# An antibody Fv against a DNA repair methyltransferase

The starting design is an antibody Fv whose VH and VL loops sit on a patch of helices and loops of methylated-DNA--[protein]-cysteine S-methyltransferase from Candidatus Peribacteria. Every structure and outcome here is computed, and none is measured.

Target: MHRKAILQWAAAHIEKADLSSALRSKALRELERYFSGSCSCRMDVPLPGTAFQRLVWRSLIRVPFGHTITYGELATRIGHPRAARAVGTALRKNPLPILVPCHRVVPASGGIGEYVGGTPRKRWLLQFERTGR

Starting design: VH: EVQLQQSGAELVKPGASVKLSCTASGFTLTSYEMHWVKQRPEQGLEWIGRIDPKIGGARYDPKFQGKATITADTSSNSAYLQVSSLTSEDTAVYYCARGPRTTLDMDYWGQGTSVTVSS VL: DIQMTQTTSSLSASLGDRVTISCRASQDVSGYLNWYQQKPDGTVKLLIYYASKLQSGVPSRFSGSGSGTDYSLTISNLEQEDVATYFCQQLYGVSLTFGGGTKLEIK

In silico complex, binder last:
Amino acid sequence: MHRKAILQWAAAHIEKADLSSALRSKALRELERYFSGSCSCRMDVPLPGTAFQRLVWRSLIRVPFGHTITYGELATRIGHPRAARAVGTALRKNPLPILVPCHRVVPASGGIGEYVGGTPRKRWLLQFERTGR
Amino acid sequence: EVQLQQSGAELVKPGASVKLSCTASGFTLTSYEMHWVKQRPEQGLEWIGRIDPKIGGARYDPKFQGKATITADTSSNSAYLQVSSLTSEDTAVYYCARGPRTTLDMDYWGQGTSVTVSS
Amino acid sequence: DIQMTQTTSSLSASLGDRVTISCRASQDVSGYLNWYQQKPDGTVKLLIYYASKLQSGVPSRFSGSGSGTDYSLTISNLEQEDVATYFCQQLYGVSLTFGGGTKLEIK
Repeated sequence: MHRKAILQWAAAHIEKADLSSALRSKALRELERYFSGSCSCRMDVPLPGTAFQRLVWRSLIRVPFGHTITYGELATRIGHPRAARAVGTALRKNPLPILVPCHRVVPASGGIGEYVGGTPRKRWLLQFERTGR
Repeated sequence: EVQLQQSGAELVKPGASVKLSCTASGFTLTSYEMHWVKQRPEQGLEWIGRIDPKIGGARYDPKFQGKATITADTSSNSAYLQVSSLTSEDTAVYYCARGPRTTLDMDYWGQGTSVTVSS
Repeated sequence: DIQMTQTTSSLSASLGDRVTISCRASQDVSGYLNWYQQKPDGTVKLLIYYASKLQSGVPSRFSGSGSGTDYSLTISNLEQEDVATYFCQQLYGVSLTFGGGTKLEIK
């Protein structure tokens, strides 16, 4: 899995999103900064979805570079401690991978879990944040 | 029970390199991430970087990129810090610490290794 | 790079006092902030993680609070063993920077 291919995949989601030209340009710059490893950038963008989905995604944006959180912990943070499965469903609907860092959500049992971009991309992103490789 | 045993004090000359060790007992190194922290005399703590011993590879604070090298040897359950091109600014106590692989909390620290760089 | 400021570099208090140590981040760290105790012999321990969570084995007289850019460590009922330097650390950035430390002494 190449860094460039993952960047292009995430950029395609930004290009398809219903964003103003200014926000789209800013999002693409933040995505490039992420792959340079130079910032744990957090960008506030409009996120279409249900009220529950937006609650999940806004809480998730606060999980920084190099950290992970379990589905249950995220559910607790949003005030719905029994909703881990519903959290997982919301994460699969993530419109802006990487900027909304759903790759940082993992099962309590260990392992990688599922990801909107497939398990190989999730594994790469987690390893990148830990080691730069 | 849990122990991080760091190597002994070093007296080194400018321009040389030094390699410090940190040996874990009471836990398996590959279950954690390992961190290194620098403390100059009468100054605060500086995070140097971290390594994931299970998958290999390290991340560094930009100030230490090219200056410090963090490695791990899973067979000896040890982490290492090499500091190159030593100057008086490298005179410090160097700590190793472990943290969960899921968060970056440094939940157990070694006792520190004193490095003195003098001409 | 996220800068961490502890404006009080040293303080003196009496046994039994309630002490508050402050820490300010140059940007929002969203609760990703830890407190450490460094004893005079150099021994370092984690006290508080994620702004307010007490590390296992740490006495309940230690507590953490704060959000955004402003955080505090509170020690209630100060004891002689609390003589130490206290450091905050942000874990939000890619570089995990520490505050300058606050040295606590007993009168």

Numbering is sequential along each chain, and residues labelled VH or VL belong to the binder. VH holds the target's Gln127 to Thr131 stretch, VL meets Arg42, Arg62 and Arg77, and both reach the loop from Pro64 to Thr68.

## The flanking arginines

The first design is VH I55T+G56T with VL Y92E. VH Ile55 rests on Gln127 and Thr131, VH Gly56 has no steady partner, and VL Tyr92 touches Pro64 and hydrogen-bonds to Ser40 and Arg42. The predicted effect is strongly negative. No reliable pose emerges, perhaps because nonpolar contact is removed on both sides.

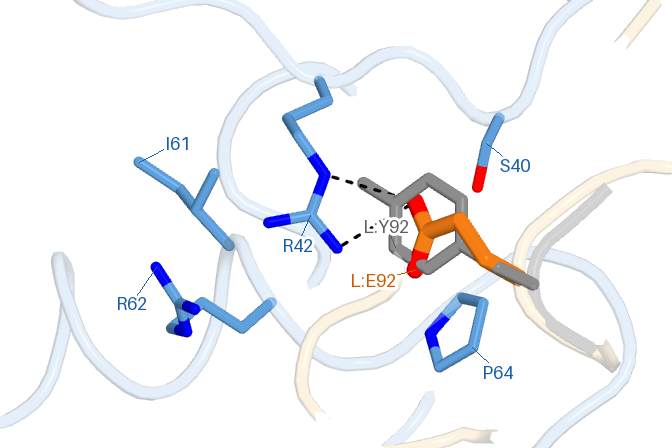
VL Y92E near Ser40, Arg42 and Pro64, with the old side chain gray, the new one orange and target residues blue. In every panel, a dashed line is a polar contact in that particular model; only those that persist from model to model count as bonds in the text.

Next comes VH R50Y+G57N with VL S30E+Y32V. VH Arg50 hydrogen-bonds to the Glu129 and Arg130 backbone, and VH Gly57 grazes Thr131. VL Ser30 bonds to Arg42 and Arg62, while VL Tyr32 covers Pro64 and His67 and bonds to Arg77. This comes out far behind in the prediction. Its placement is uncertain, plausibly because several polar anchors change together.

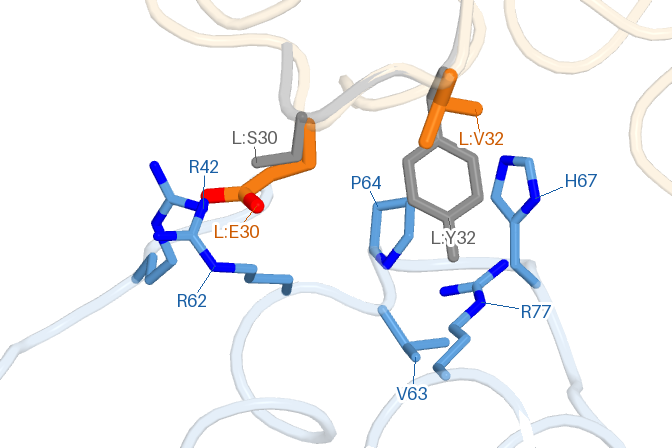
VL Y32V+S30E, overlaid on the earlier pose, near Arg42, Arg62, Pro64, His67 and Arg77.

VH E33D+R101K alters a glutamate that only brushes Arg130 and an arginine whose positive charge lies close to it. The result is a predicted gain, making this the current lead. VH Asp33 forms a salt bridge with Arg130, and VH Lys101, though still positive, lies against it and bonds to it through the backbone. VL Lys53 also pairs with Glu73. Better charge pairing probably helps, but neither change is isolated.

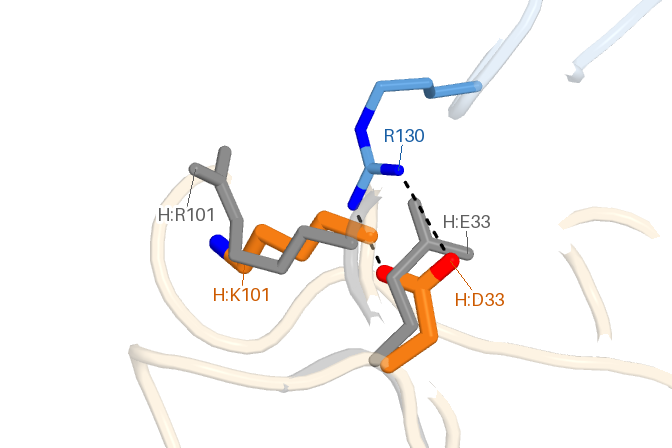
VH R101K+E33D beside Arg130.

In VH T103S with VL S30A+G31E, VH Thr103 skims His67, VL Ser30 bonds to Arg42 and Arg62, and VL Gly31 has no steady contact. The design comes out ahead in the prediction and becomes the current lead. VH Ser103 stays peripheral, and VL Ala30 leans on Arg62 without those hydrogen bonds. VL Glu31 only brushes Arg62 here, though an acid may suit such positive surroundings.

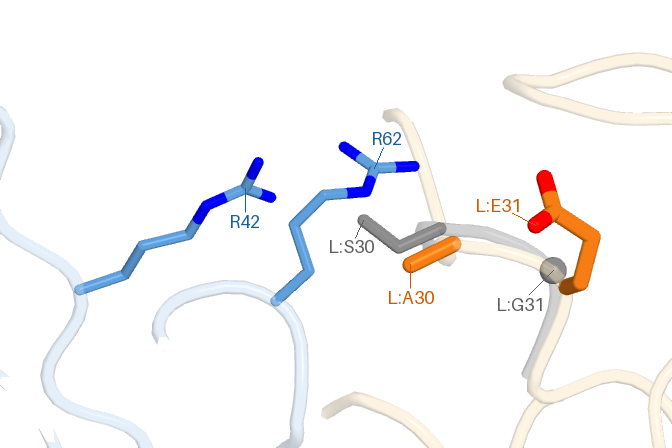
VL S30A+G31E beside Arg42 and Arg62.

VL D28E+Y32N+Y50R+Y92F changes the salt-bridge partner of Arg62 and three tyrosines: VL Tyr32 and Tyr50 bond to Arg77, and VL Tyr92 to Arg42. A predicted loss follows. VL Glu28 merely touches Arg42, leaving VL Glu31 to bridge Arg62. VL Asn32 bonds to the Arg62 backbone but gives up His67 and Arg77, VL Phe92 lacks the bonding hydroxyl, and VL Arg50 brings like charge to Arg77, which probably repels it.

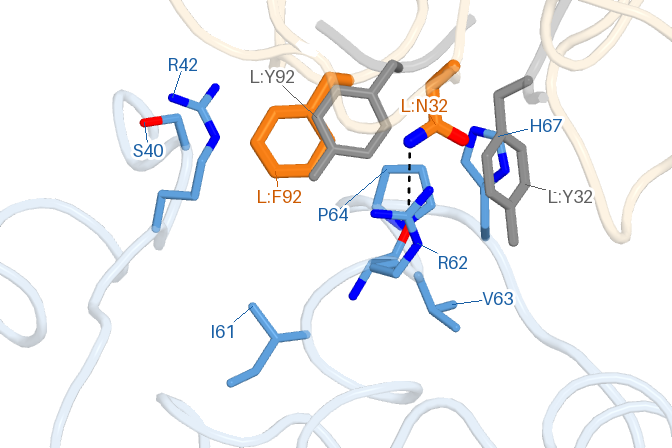
VL Y92F+Y32N near Arg42, Arg62, Pro64 and His67.

## The His67 loop and its surroundings

The next design is VH P100S+L104F with VL G93S+L96F. VH Leu104 rests on His67, VL Gly93 grazes Ser40, and the other two have no steady contact. The predicted effect is positive, and all four changes pass into the current lead. VH Phe104 covers both Gly66 and His67, suggesting that a flat ring suits this loop. The other new residues have no steady target partner, but may shape the binder's loops.

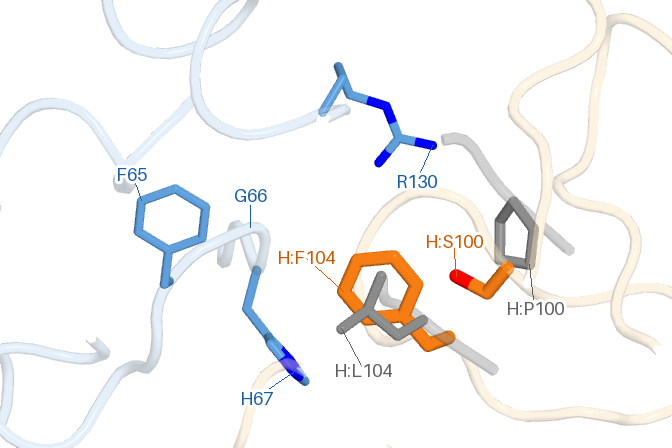
VH L104F+P100S near Gly66, His67 and Arg130.

VH D33F+K101A+F104P with VL A30Y replaces two partners of Arg130, the ring on His67 and the alanine against Arg62. The predicted loss is large. The model finds no dependable pose, perhaps because a salt bridge and an aromatic contact disappear together.

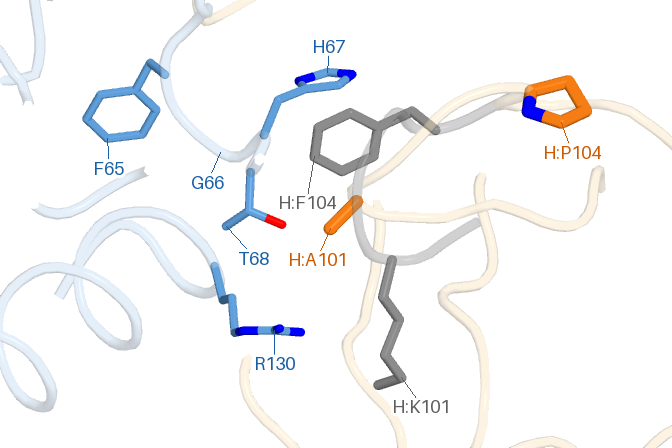
VH K101A+F104P near Gly66, His67 and Arg130.

With VH R50E+R59V and VL S93I, the outgoing arginines bond to the backbone of Arg130 and Gly37 respectively, while VL Ser93 has no steady partner. The design falls behind in the prediction. It docks differently: VH Glu50 pairs with Arg62, VH Val59 meets Arg42 and Pro64, and VL Ile93 reaches Leu47 and Ile61. The arginines may therefore help set the original orientation.

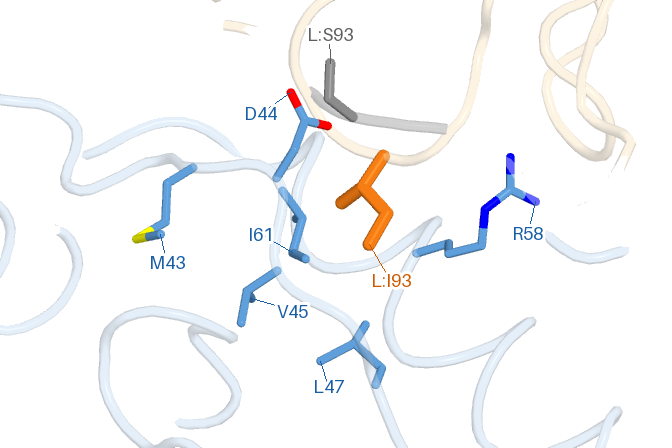
VL S93I near Asp44, Leu47 and Ile61, with the earlier binder overlaid on this design's pose.

VH T102S with VL D28T+L91F involves VH Thr102 and VL Leu91, whose backbones bond to Thr68 and His67, and VL Asp28, which bridges Arg42 and Arg62. The predicted effect is sharply negative. No trustworthy pose remains. Losing the acid may matter, and side-chain swaps can also displace backbone bonds.

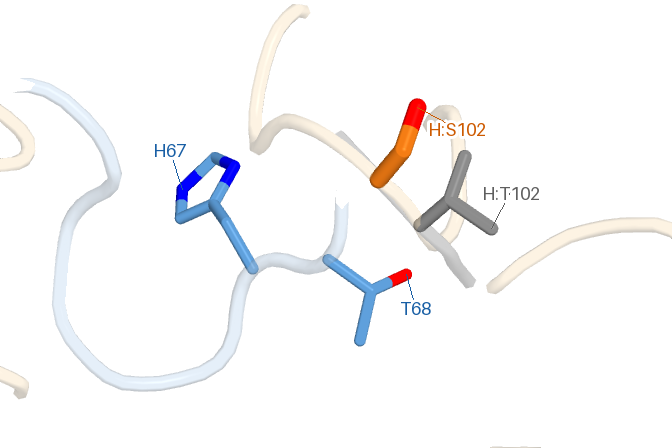
VH T102S beside His67 and Thr68.

## Across the VH and VL contacts

In VH I55V+F104G with VL S93D, VH Ile55 starts against Arg130, VH Phe104 covers Gly66 and His67, and VL Ser93 is free. This brings a large predicted loss. VH Val55 only skims Thr131, and neither VH Gly104 nor VL Asp93 holds the target. The smaller VH residues probably leave gaps.

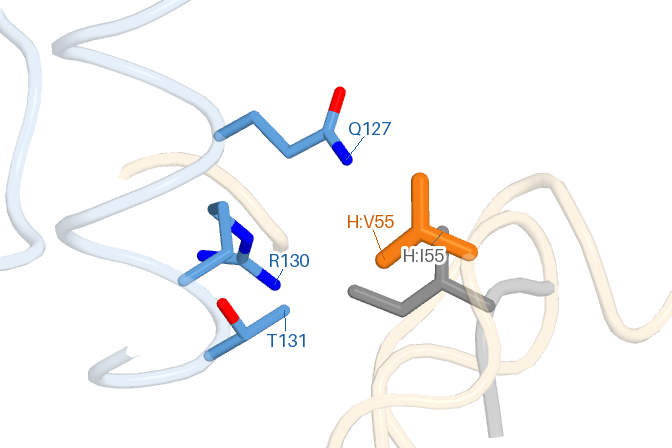
VH I55V near Gln127, Arg130 and Thr131.

VH D33Q+R59I with VL D28G+A30Y removes the acids VH Asp33 and VL Asp28 from their arginines, along with the partners of Gly37 and Arg62 at VH 59 and VL 30. It lands far behind in the prediction. VH Ile59 finds Thr131 and Gly132, and VL Tyr30 bonds to Arg42, but VH Gln33 hardly reaches Arg130 and VL Gly28 loses contact. The new contacts apparently cannot replace the salt bridges.

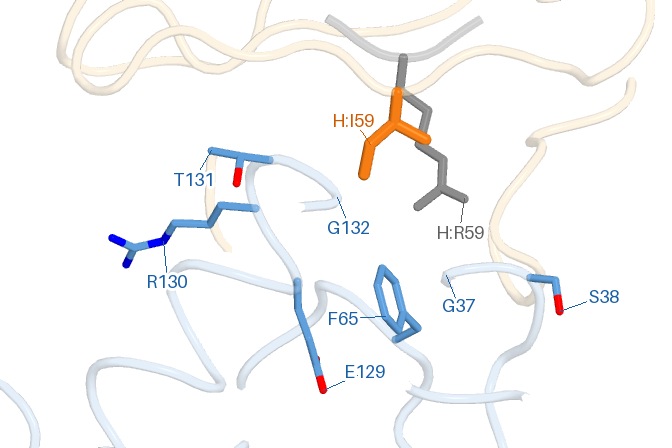
VH R59I near Gly37, Thr131 and Gly132.

VH F104L with VL L91F swaps residue types between two neighbours of His67, one covering it and one bonded to it through the backbone. The predicted loss is again large. The pose is unresolved. Since earlier leads accommodate VH Leu104, crowding by VL Phe91 is a plausible but unproven cause.

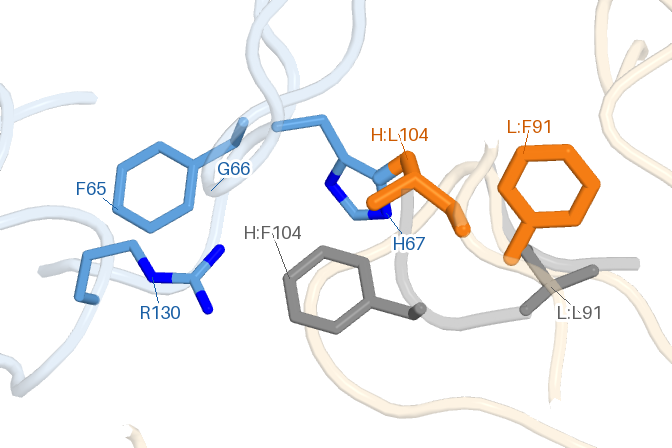
VH F104L and VL L91F near Gly66 and His67.

VH I55T+F104Y with VL D28T changes the isoleucine on Arg130, the ring on His67 and the acid bridging Arg42 and Arg62. The predicted effect is negative. VH Tyr104 keeps the ring's contacts and adds hydrogen bonds to the Gly66 backbone and Arg130, but both threonines lose touch with the target, which likely outweighs that.

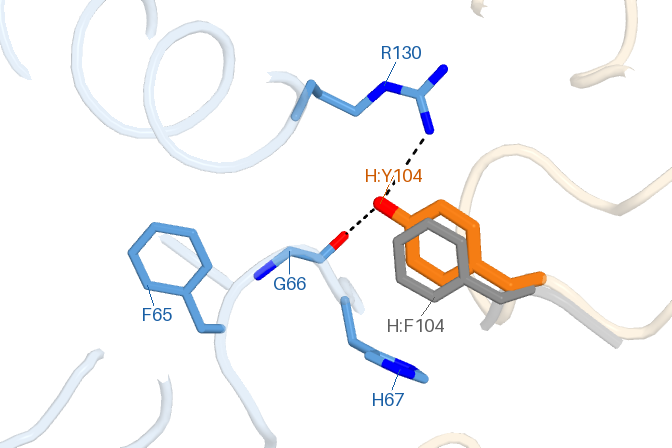
VH F104Y near Gly66, His67 and Arg130.

VH D52E+K101L with VL D28N+E31N alters VH Asp52, which in the current lead bridges Arg130, its fellow partner VH Lys101, and both VL acids paired with Arg62. The design comes out far behind in the prediction. VH Glu52 keeps the bridge and VH Leu101 the backbone bond, but the asparagines make little or no contact, suggesting that this patch needs charge as well as polarity.

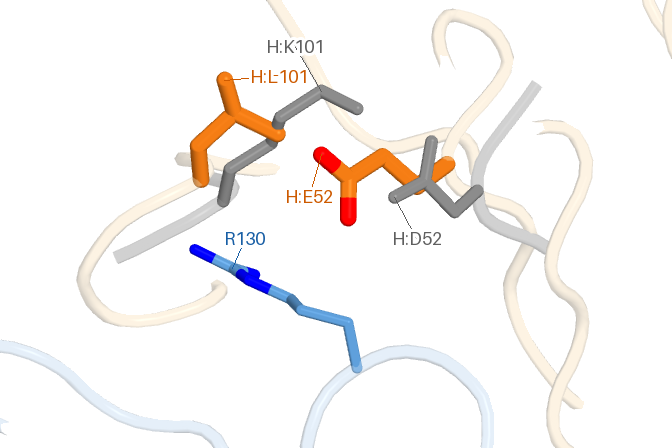
VH K101L+D52E beside Arg130.

## What the target wants

The best design overall carries VH E33D+P100S+R101K+T103S+L104F and VL S30A+G31E+G93S+L96F. It has a confidently modelled interface and a large predicted gain over the start.

Final design: VH: EVQLQQSGAELVKPGASVKLSCTASGFTLTSYDMHWVKQRPEQGLEWIGRIDPKIGGARYDPKFQGKATITADTSSNSAYLQVSSLTSEDTAVYYCARGSKTSFDMDYWGQGTSVTVSS VL: DIQMTQTTSSLSASLGDRVTISCRASQDVAEYLNWYQQKPDGTVKLLIYYASKLQSGVPSRFSGSGSGTDYSLTISNLEQEDVATYFCQQLYSVSFTFGGGTKLEIK

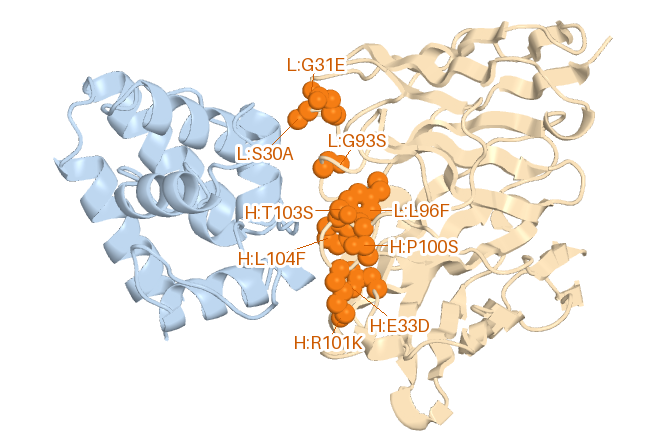
The final complex, with the target pale blue, the binder pale orange and side chains that differ from the start as orange spheres.

Changes always come in groups, so advice on single positions is inference. The predictions favor acids facing the target's arginines: VH Asp33 and Asp52 at Arg130, VL Asp28 at Arg42 and Arg62, and VL Glu31 at Arg62. They favor an aromatic ring at VH 104 over Gly66 and His67, a bulky nonpolar residue at VH 55, and tyrosines at VL 32, 50 and 92, which combine surface contact with hydrogen bonds to arginines. VH Arg50, Arg59, Lys101 and Thr102 and VL Leu91 supply hydrogen bonds involving backbone atoms and appear worth keeping.

The predictions argue against neutralizing those acids, shrinking VH 55 or 104, enlarging VL 91, or placing an arginine at VL 50 beside the target's Arg77.